Target, a DUF309 domain-containing protein from a Leptospiraceae bacterium: MQGGDQSPIPRPSPFELERFARAINAQQFYEAHEILEEAWIALGRPRPSFVQGLVQLAAGLEQLKRNNTFGARTLTQRGLENCSLDPSGLPGPAYRFLQEMKEYAEAGFQGPYPEIRHETSSD

Starting nanobody, numbered sequentially along the chain: QVQLVESGGGLVQAGGSLRLSCAASGIGLHILNMAWYRQDPGKQRALVARIGALGDTDYDDSVKGRFTISRDNAKNTVHLQMNSLKPEDTAVYYCNAALLGGSGDYWGQGTQVTVSS

All structures here are predictions, and the binding outcomes are computed from their interfaces rather than measured.

## Mutant 1

With H30N+L99T+S103P+G104R, computed binding goes down sharply from the starting nanobody, which remains the parent sequence. In the parent, binder H30 rests against target Y95, and binder L99 covers target Q77, L80 and E81. Binder S103 and G104 have no lasting contacts. The mutant cannot be placed reliably, so its contacts are unknown. Threonine may cover target L80 poorly, or the proline and arginine may reshape CDR3.

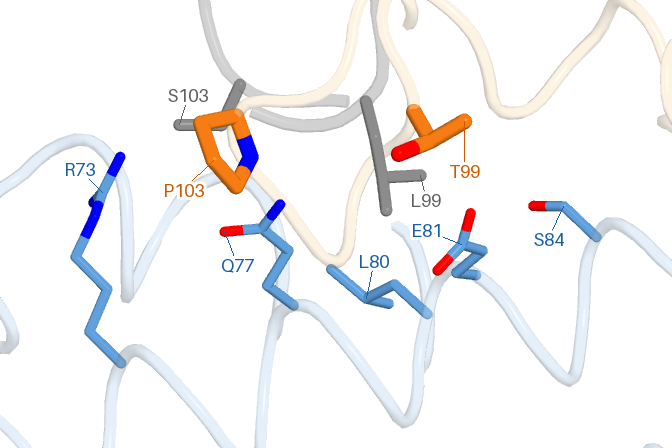
L99T and S103P are laid onto the parent's pose, with old side chains in gray, new ones in orange and target R73, Q77, L80, E81 and S84 in blue. Dashes in these pictures mark polar contacts in a single prediction; the text follows the consensus of the predictions, so the two can differ.

## Mutant 2

I27T+H30Y+L99S is expected to hurt badly. No dependable binding mode emerges. Two hydrophobic binder residues become small and polar: I27, which lies against target S84 and L85, and L99, which sits over target L80. Losing nonpolar surface in both CDR1 and CDR3 is a plausible cause, although the larger ring facing target Y95 could also contribute.

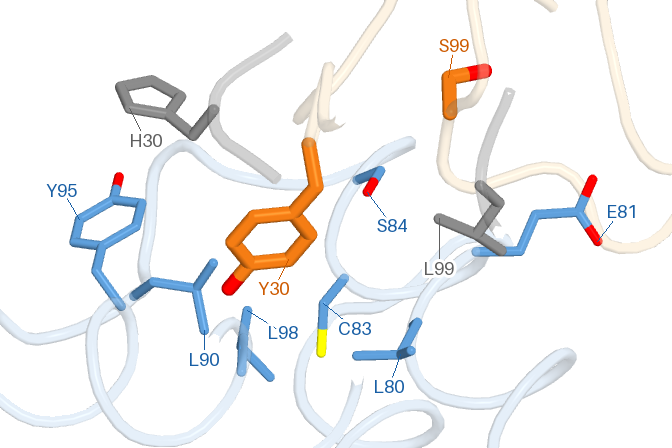
L99S and H30Y are overlaid on the parent's pose near target L80, E81, S84 and Y95.

## Mutant 3

G28R+L54M+L99G+L100N sends computed binding far down. The complex is too uncertain to read new contacts from. In the parent, binder L100 nestles among target R73, Q77, L80, K102, A105 and E106, so replacing both it and L99 probably strips CDR3 of its main packing. The other mutations alter binder G28, whose backbone hydrogen-bonds to that of target S84, and binder L54, which leans on target Q99.

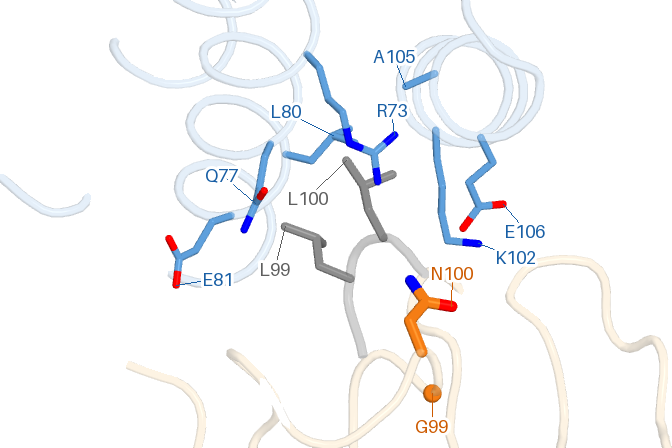
L100N and L99G appear on the parent's pose among target R73, Q77, L80, K102 and E106.

## Mutant 4

For I31L+G101S+Y106A, computed binding drops steeply. Alanine cannot make the hydrogen bond from binder Y106 to target E81, and leucine changes the shape that binder I31 presents to target L80 and L98. Binder G101 only grazes target E106. The first two changes look more costly, but there is no trustworthy model of the mutant complex to confirm this.

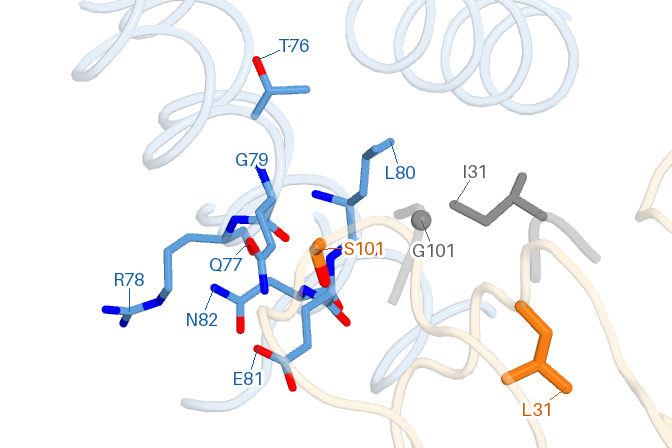
I31L and G101S are placed on the parent's pose, with target Q77, L80 and E81 among the residues drawn.

## Mutant 5

The pair H30N+N33L is expected to hurt a great deal. Binder N33 hydrogen-bonds to target K102 in the parent, which a leucine side chain cannot do, and H30N removes the ring that meets target Y95. Either loss might explain why the nanobody finds no settled position even with CDR3 untouched.

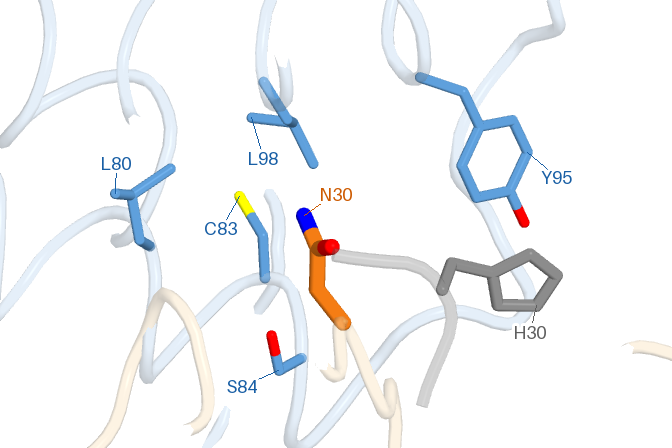
H30N is shown on the parent's pose with target L80, S84, Y95 and L98.

## Mutant 6

With L54D+L99V+G101L, computed binding goes up sharply, and this mutant becomes the parent sequence. Binder V99 keeps the packing on target Q77, L80 and E81 and adds a backbone hydrogen bond to target K102. Binder L101 lies against target E106 and bonds to it through the backbone. CDR1 gains too: H30 reaches target L90, while I31 meets target Y95 and forms a backbone bond to target K102.

The changes suggest that both loops seat more snugly, although binder L100 loses touch with target L80. At binder position 54, packing on target Q99 gives way to a seemingly unfavorable approach between aspartate and target E103. No single mutation can be credited.

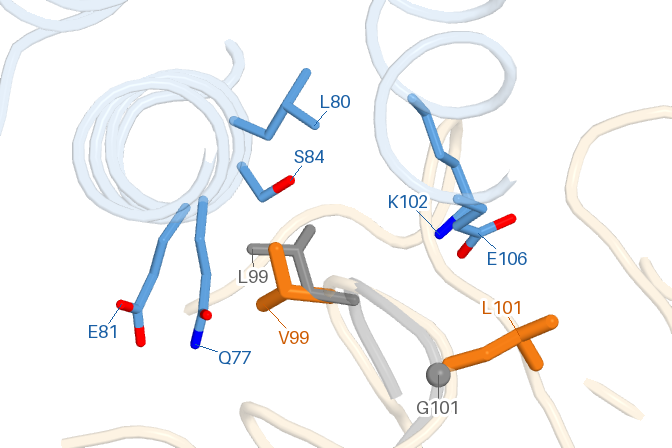
L99V and G101L are shown with target Q77, L80, E81, K102 and E106.

## Mutant 7

G26D+G28A+L32F+Y106I takes computed binding far below that of the new parent sequence. No reliable complex is predicted. Isoleucine gives up the hydrogen bond from binder Y106 to target E81, and phenylalanine may be too bulky where binder L32 meets target S84. Replacing the two binder glycines, near target S84 and L85, could also restrict the shape of CDR1.

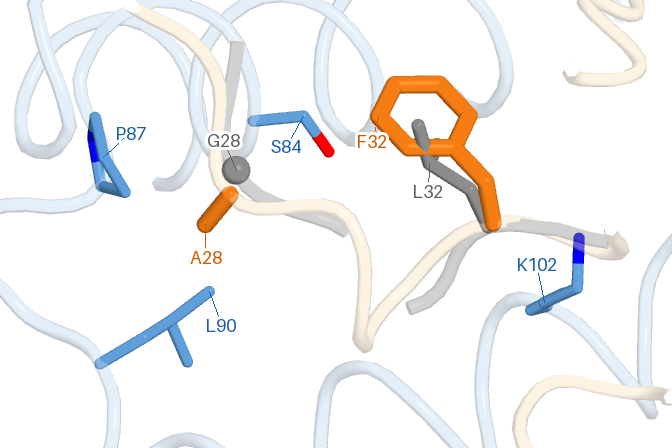
L32F and G28A are superimposed on the parent's pose beside target S84, P87, L90 and K102.

## Mutant 8

D58N+D105E is expected to hurt severely. Both mutations are chemically modest, and neither binder aspartate has a consistent contact with the target, yet the predicted complex becomes unreliable. The contacts do not explain this result.

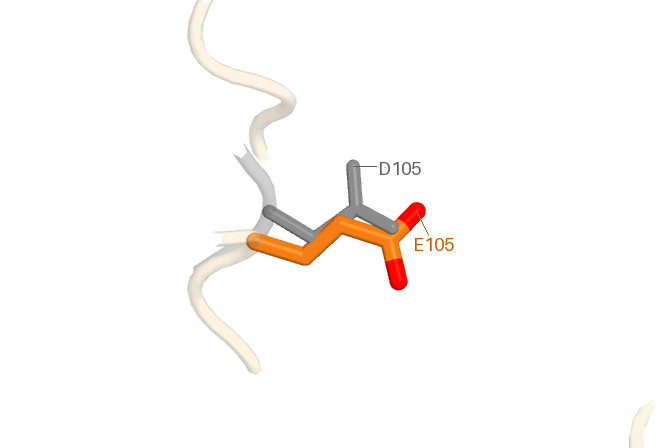
D105E is laid onto the parent's pose, with no target residue near enough to be drawn.

## Mutant 9

Computed binding goes down with A53S+A98G+D105E, so the parent sequence stays. Binder S53 retains the contact with target K102 and adds a hydrogen bond to target Q99. Binder G98 loses alanine's faint contact with target K102, and binder E105 has no steady partner. Glycine might loosen the base of CDR3, but the contacts offer no clear cause for the decline.

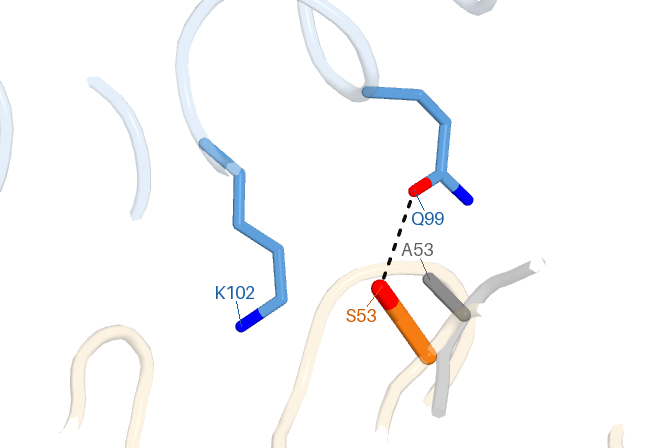
A53S is shown next to target Q99 and K102.

## Mutant 10

G28A+D105E is expected to help, and both mutations are carried into the parent sequence. Binder A28 preserves the backbone hydrogen bond to target S84 and now touches target P87, whose nonpolar ring suits a methyl group. In CDR3, S103 and the backbone of L101 gain hydrogen bonds to target R73.

Binder E105 still has no stable contact, so alanine offers the more direct explanation, though an indirect effect of glutamate on CDR3 is possible. Both mutations appeared in earlier losing combinations, which shows how little a combined loss says about each member.

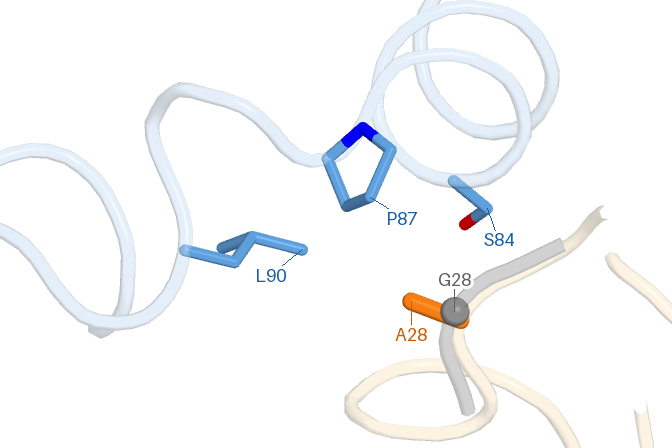
G28A is shown with target S84, P87 and L90.

## Mutant 11

After L32V+N33K, computed binding falls a long way. In the parent, binder N33 hydrogen-bonds to both target K102 and E106, while binder L32 only brushes the surface. An amide can accept a bond from the lysine and donate one to the glutamate. A longer, positive side chain probably upsets that arrangement, though the mutant gives no credible pose to inspect.

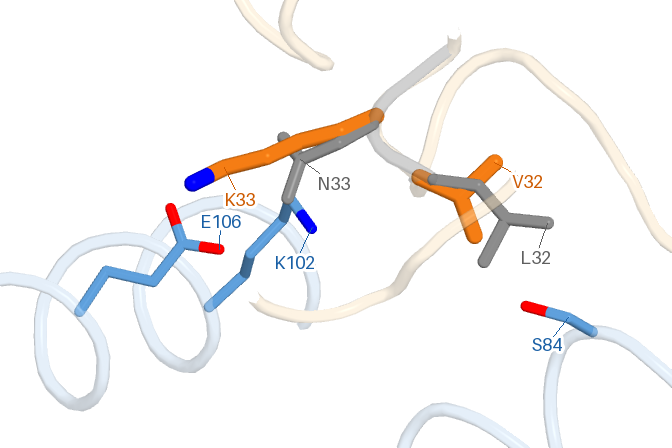
N33K and L32V are set on the parent's pose near target S84, K102 and E106.

## Mutant 12

V99S+L101M is expected to hurt heavily. The nanobody's placement becomes uncertain. Methionine remains hydrophobic and could in principle keep the backbone bonds from binder L101 to target R73 and E106. Serine is the likelier problem, since it removes the nonpolar surface that binder V99 holds against target L80, but the two mutations are not tested separately.

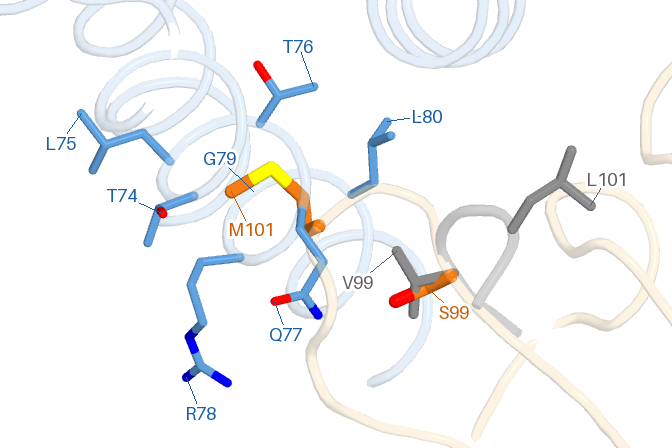
L101M and V99S are overlaid on the parent's pose alongside the target stretch from T74 to L80.

## Mutant 13

With I27V+V99P+L100T, computed binding goes down by a wide margin. Proline constrains the backbone just where binder V99 bonds to target K102. Threonine has less reach than binder L100 into the site between target R73 and A105, and I27V trims a side chain resting on target S84 and L85. Any of these could account for the lack of a well-defined complex.

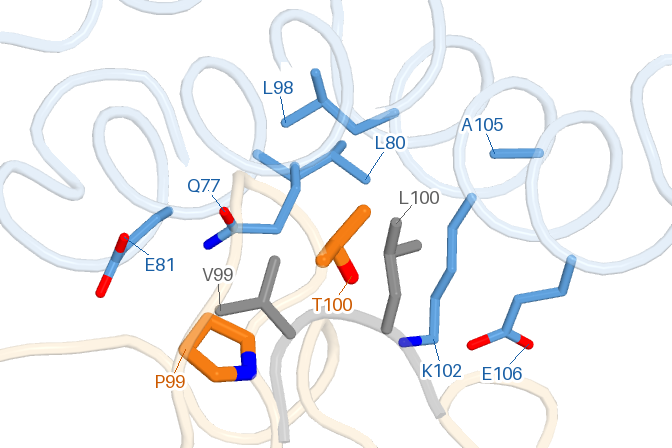
L100T and V99P appear on the parent's pose with target Q77, L80, K102, A105 and E106.

## Mutant 14

N33S+S103T+G104V brings a large drop in computed binding. No convincing pose remains. Serine may be too short to link target K102 and E106 as binder N33 does. The other mutations put branched side chains in CDR3, where S103 bonds to target R73 and G104 skims target Q77, and they may distort the loop.

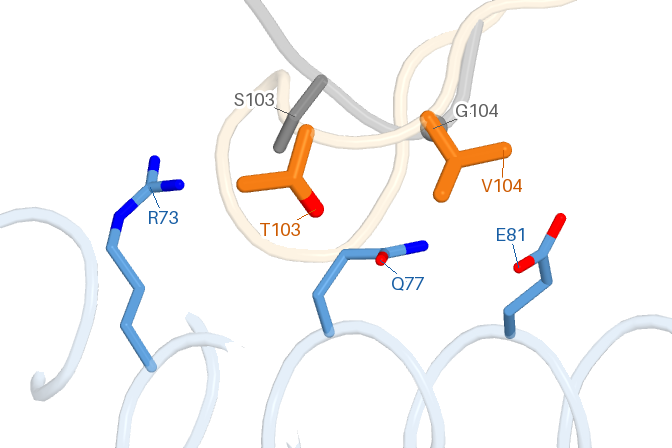
S103T and G104V are placed on the parent's pose by target R73, Q77 and E81.

## Mutant 15

H30Y+I31F is expected to hurt substantially. Binder Y30 stays against target Y95 and gains a hydrogen bond to target Q99, but leaves target L90. Binder F31 picks up L90 and keeps its contacts with target Y95, L98 and K102, while losing target L80.

The losses spread further: binder A28 parts from target P87, binder L100 from target K102, and binder S103 from target R73. The larger rings seem to fit only by shifting both loops.

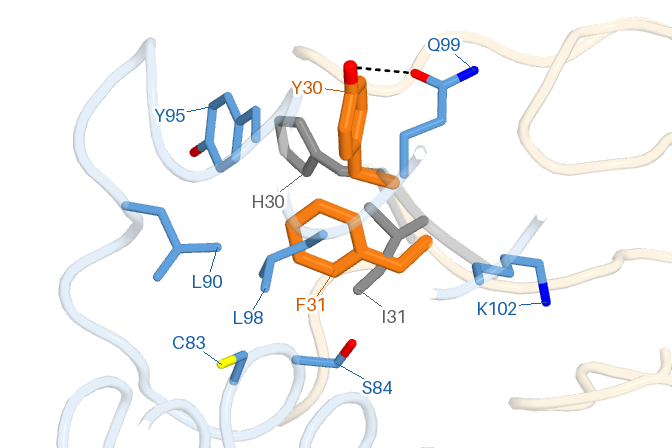
I31F and H30Y are shown among target L90, Y95, L98, Q99 and K102.

## Mutant 16

Computed binding goes down steeply with A28L+H30F+L101R. Locally the changes look attractive. Binder R101 keeps its backbone bonds and adds a salt bridge to target E106, along with a bond to that residue's backbone. Binder L28 holds on to target S84 and P87, and binder F30 lies on target Y95, L98 and Q99.

However, binder position 30 again loses target L90, binder I31 loses target Y95, and binder L100 loses target K102. As in mutant 15, added bulk in CDR1 may disturb packing that new polar contacts cannot replace.

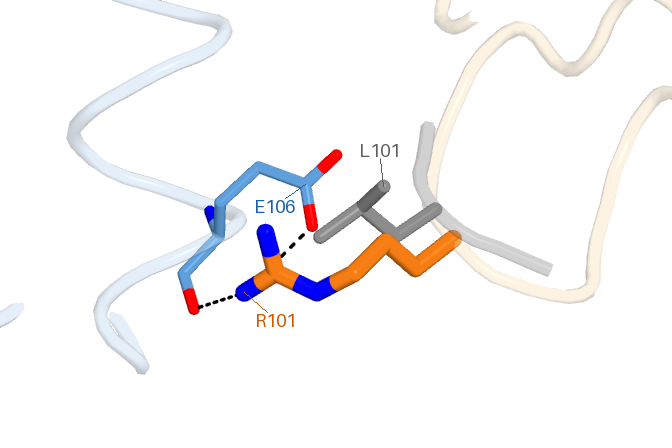
L101R is shown beside target E106.

## Mutant 17

A28V+H30L+V99H+L101Q is expected to hurt greatly. It changes the binder's contacts with target P87, L90 and Y95 in CDR1 and puts polar side chains in CDR3, where V99 meets target L80 and L101 meets target E106. Histidine may fit poorly in the space valine occupies, but with four mutations and an uncertain pose, the cause stays open.

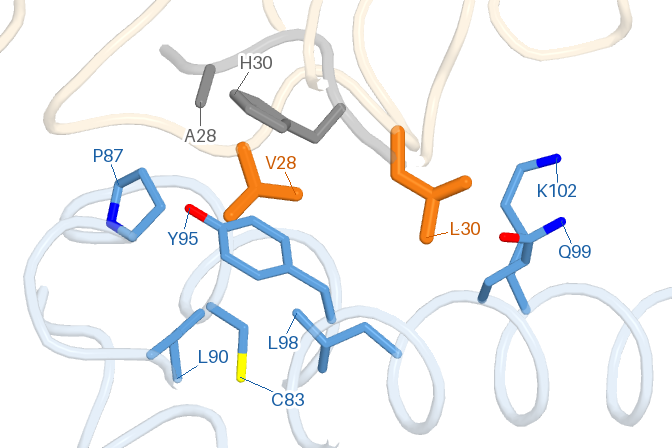
A28V and H30L are shown with target P87, L90, Y95 and L98.

## Mutant 18

G26S+I31V+L100I+Y106G lowers computed binding drastically. The prediction settles on no clear arrangement. Valine shortens binder I31 where it reaches target L80, Y95 and L98, and isoleucine moves the branch point of the closely surrounded binder L100. Glycine removes the bond from binder Y106 to target E81. These changes probably matter more than the one at binder G26, which hardly reaches target L85.

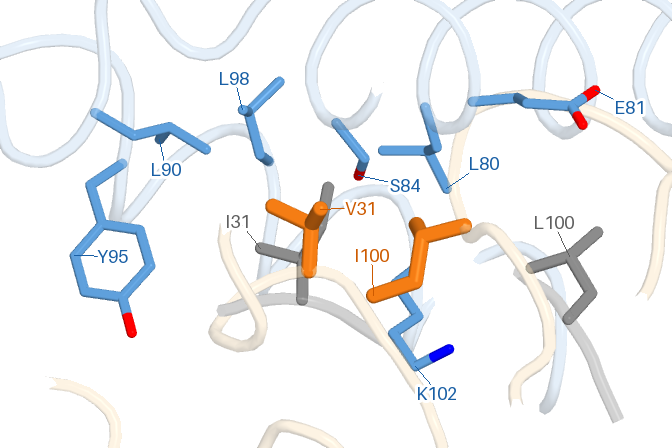
L100I and I31V are laid onto the parent's pose near target L80, Y95, L98 and K102.

## Mutant 19

With A53S+A98G+G102P+G104S, computed binding goes up, and all four mutations are kept. Binder S53 adds a hydrogen bond to target Q99 while staying against target K102. Binder G98 and P102 make only glancing contacts, and S104 has no steady one. Elsewhere, binder L100 regains target L80 and binder E105 bonds to target Q77, while binder S103 lets go of target R73.

A53S+A98G was also part of mutant 9, which made the same bond to target Q99 and fared worse. The difference here is the presence of A28, P102 and S104 in the binder. Replacing the two glycines may hold CDR3 in a more suitable shape.

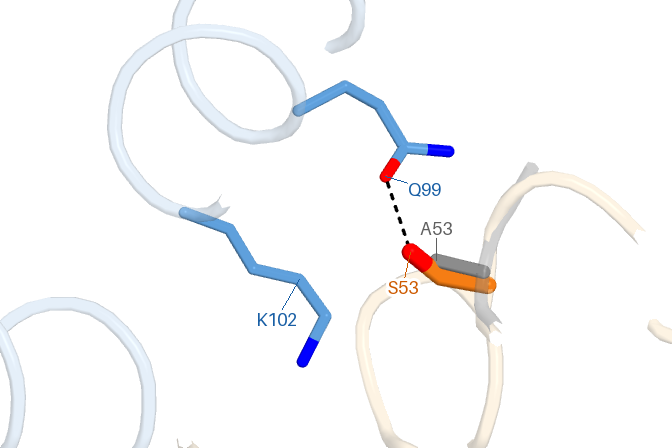
A53S is drawn with target Q99 and K102.

## What the target wants

Mutant 19 is the best design overall, with a confidently predicted interface and computed binding far above the start. It carries G28A+A53S+L54D+A98G+L99V+G101L+G102P+G104S+D105E.

Final sequence: QVQLVESGGGLVQAGGSLRLSCAASGIALHILNMAWYRQDPGKQRALVARIGSDGDTDYDDSVKGRFTISRDNAKNTVHLQMNSLKPEDTAVYYCNAGVLLPSSEYWGQGTQVTVSS

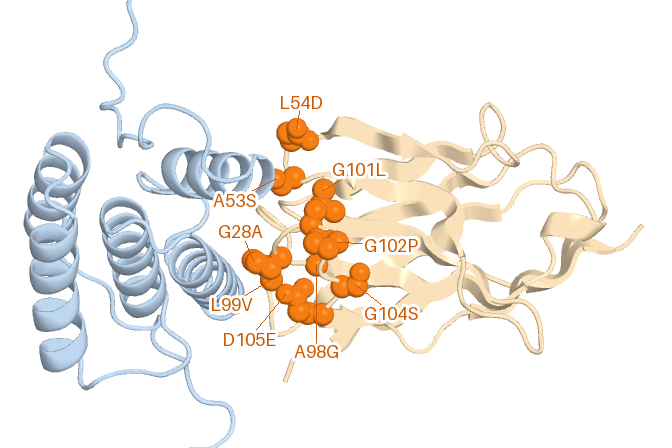
The whole final complex is shown with the target in pale blue, the binder in pale orange and the side chains that differ from the start as orange spheres.

The predictions favor moderately sized hydrophobic side chains against the target's helices. In CDR3, that means V99 over target Q77, L80 and E81, L100 among target R73, L80, K102 and A105, and L101 against target E106. In CDR1, it means I27 on target S84 and L85, a small A28 at target P87, and I31 on target L80, Y95 and L98, with H30 spanning target L90 and Y95. Backbone hydrogen bonds from binder positions 28, 31, 99 and 101 suggest that loop shape matters alongside side-chain chemistry.

The favored polar contacts come mostly from neutral side chains: binder N33 to target K102 and E106, binder S53 to target Q99, and binder Y106 to target E81. Binder D54 and E105 sit near like charges, target E103 and E81 respectively, and neither is shown to help by itself.

The predictions disfavor combinations that put a polar residue, glycine or proline at binder position 99, enlarge the side chains at 30 and 31, or replace N33, L100 or Y106. Every mutant carries several mutations, so these preferences are inferences. Overall, the predictions favor keeping both loops packed against the target over gaining a hydrogen bond or salt bridge at the cost of that packing.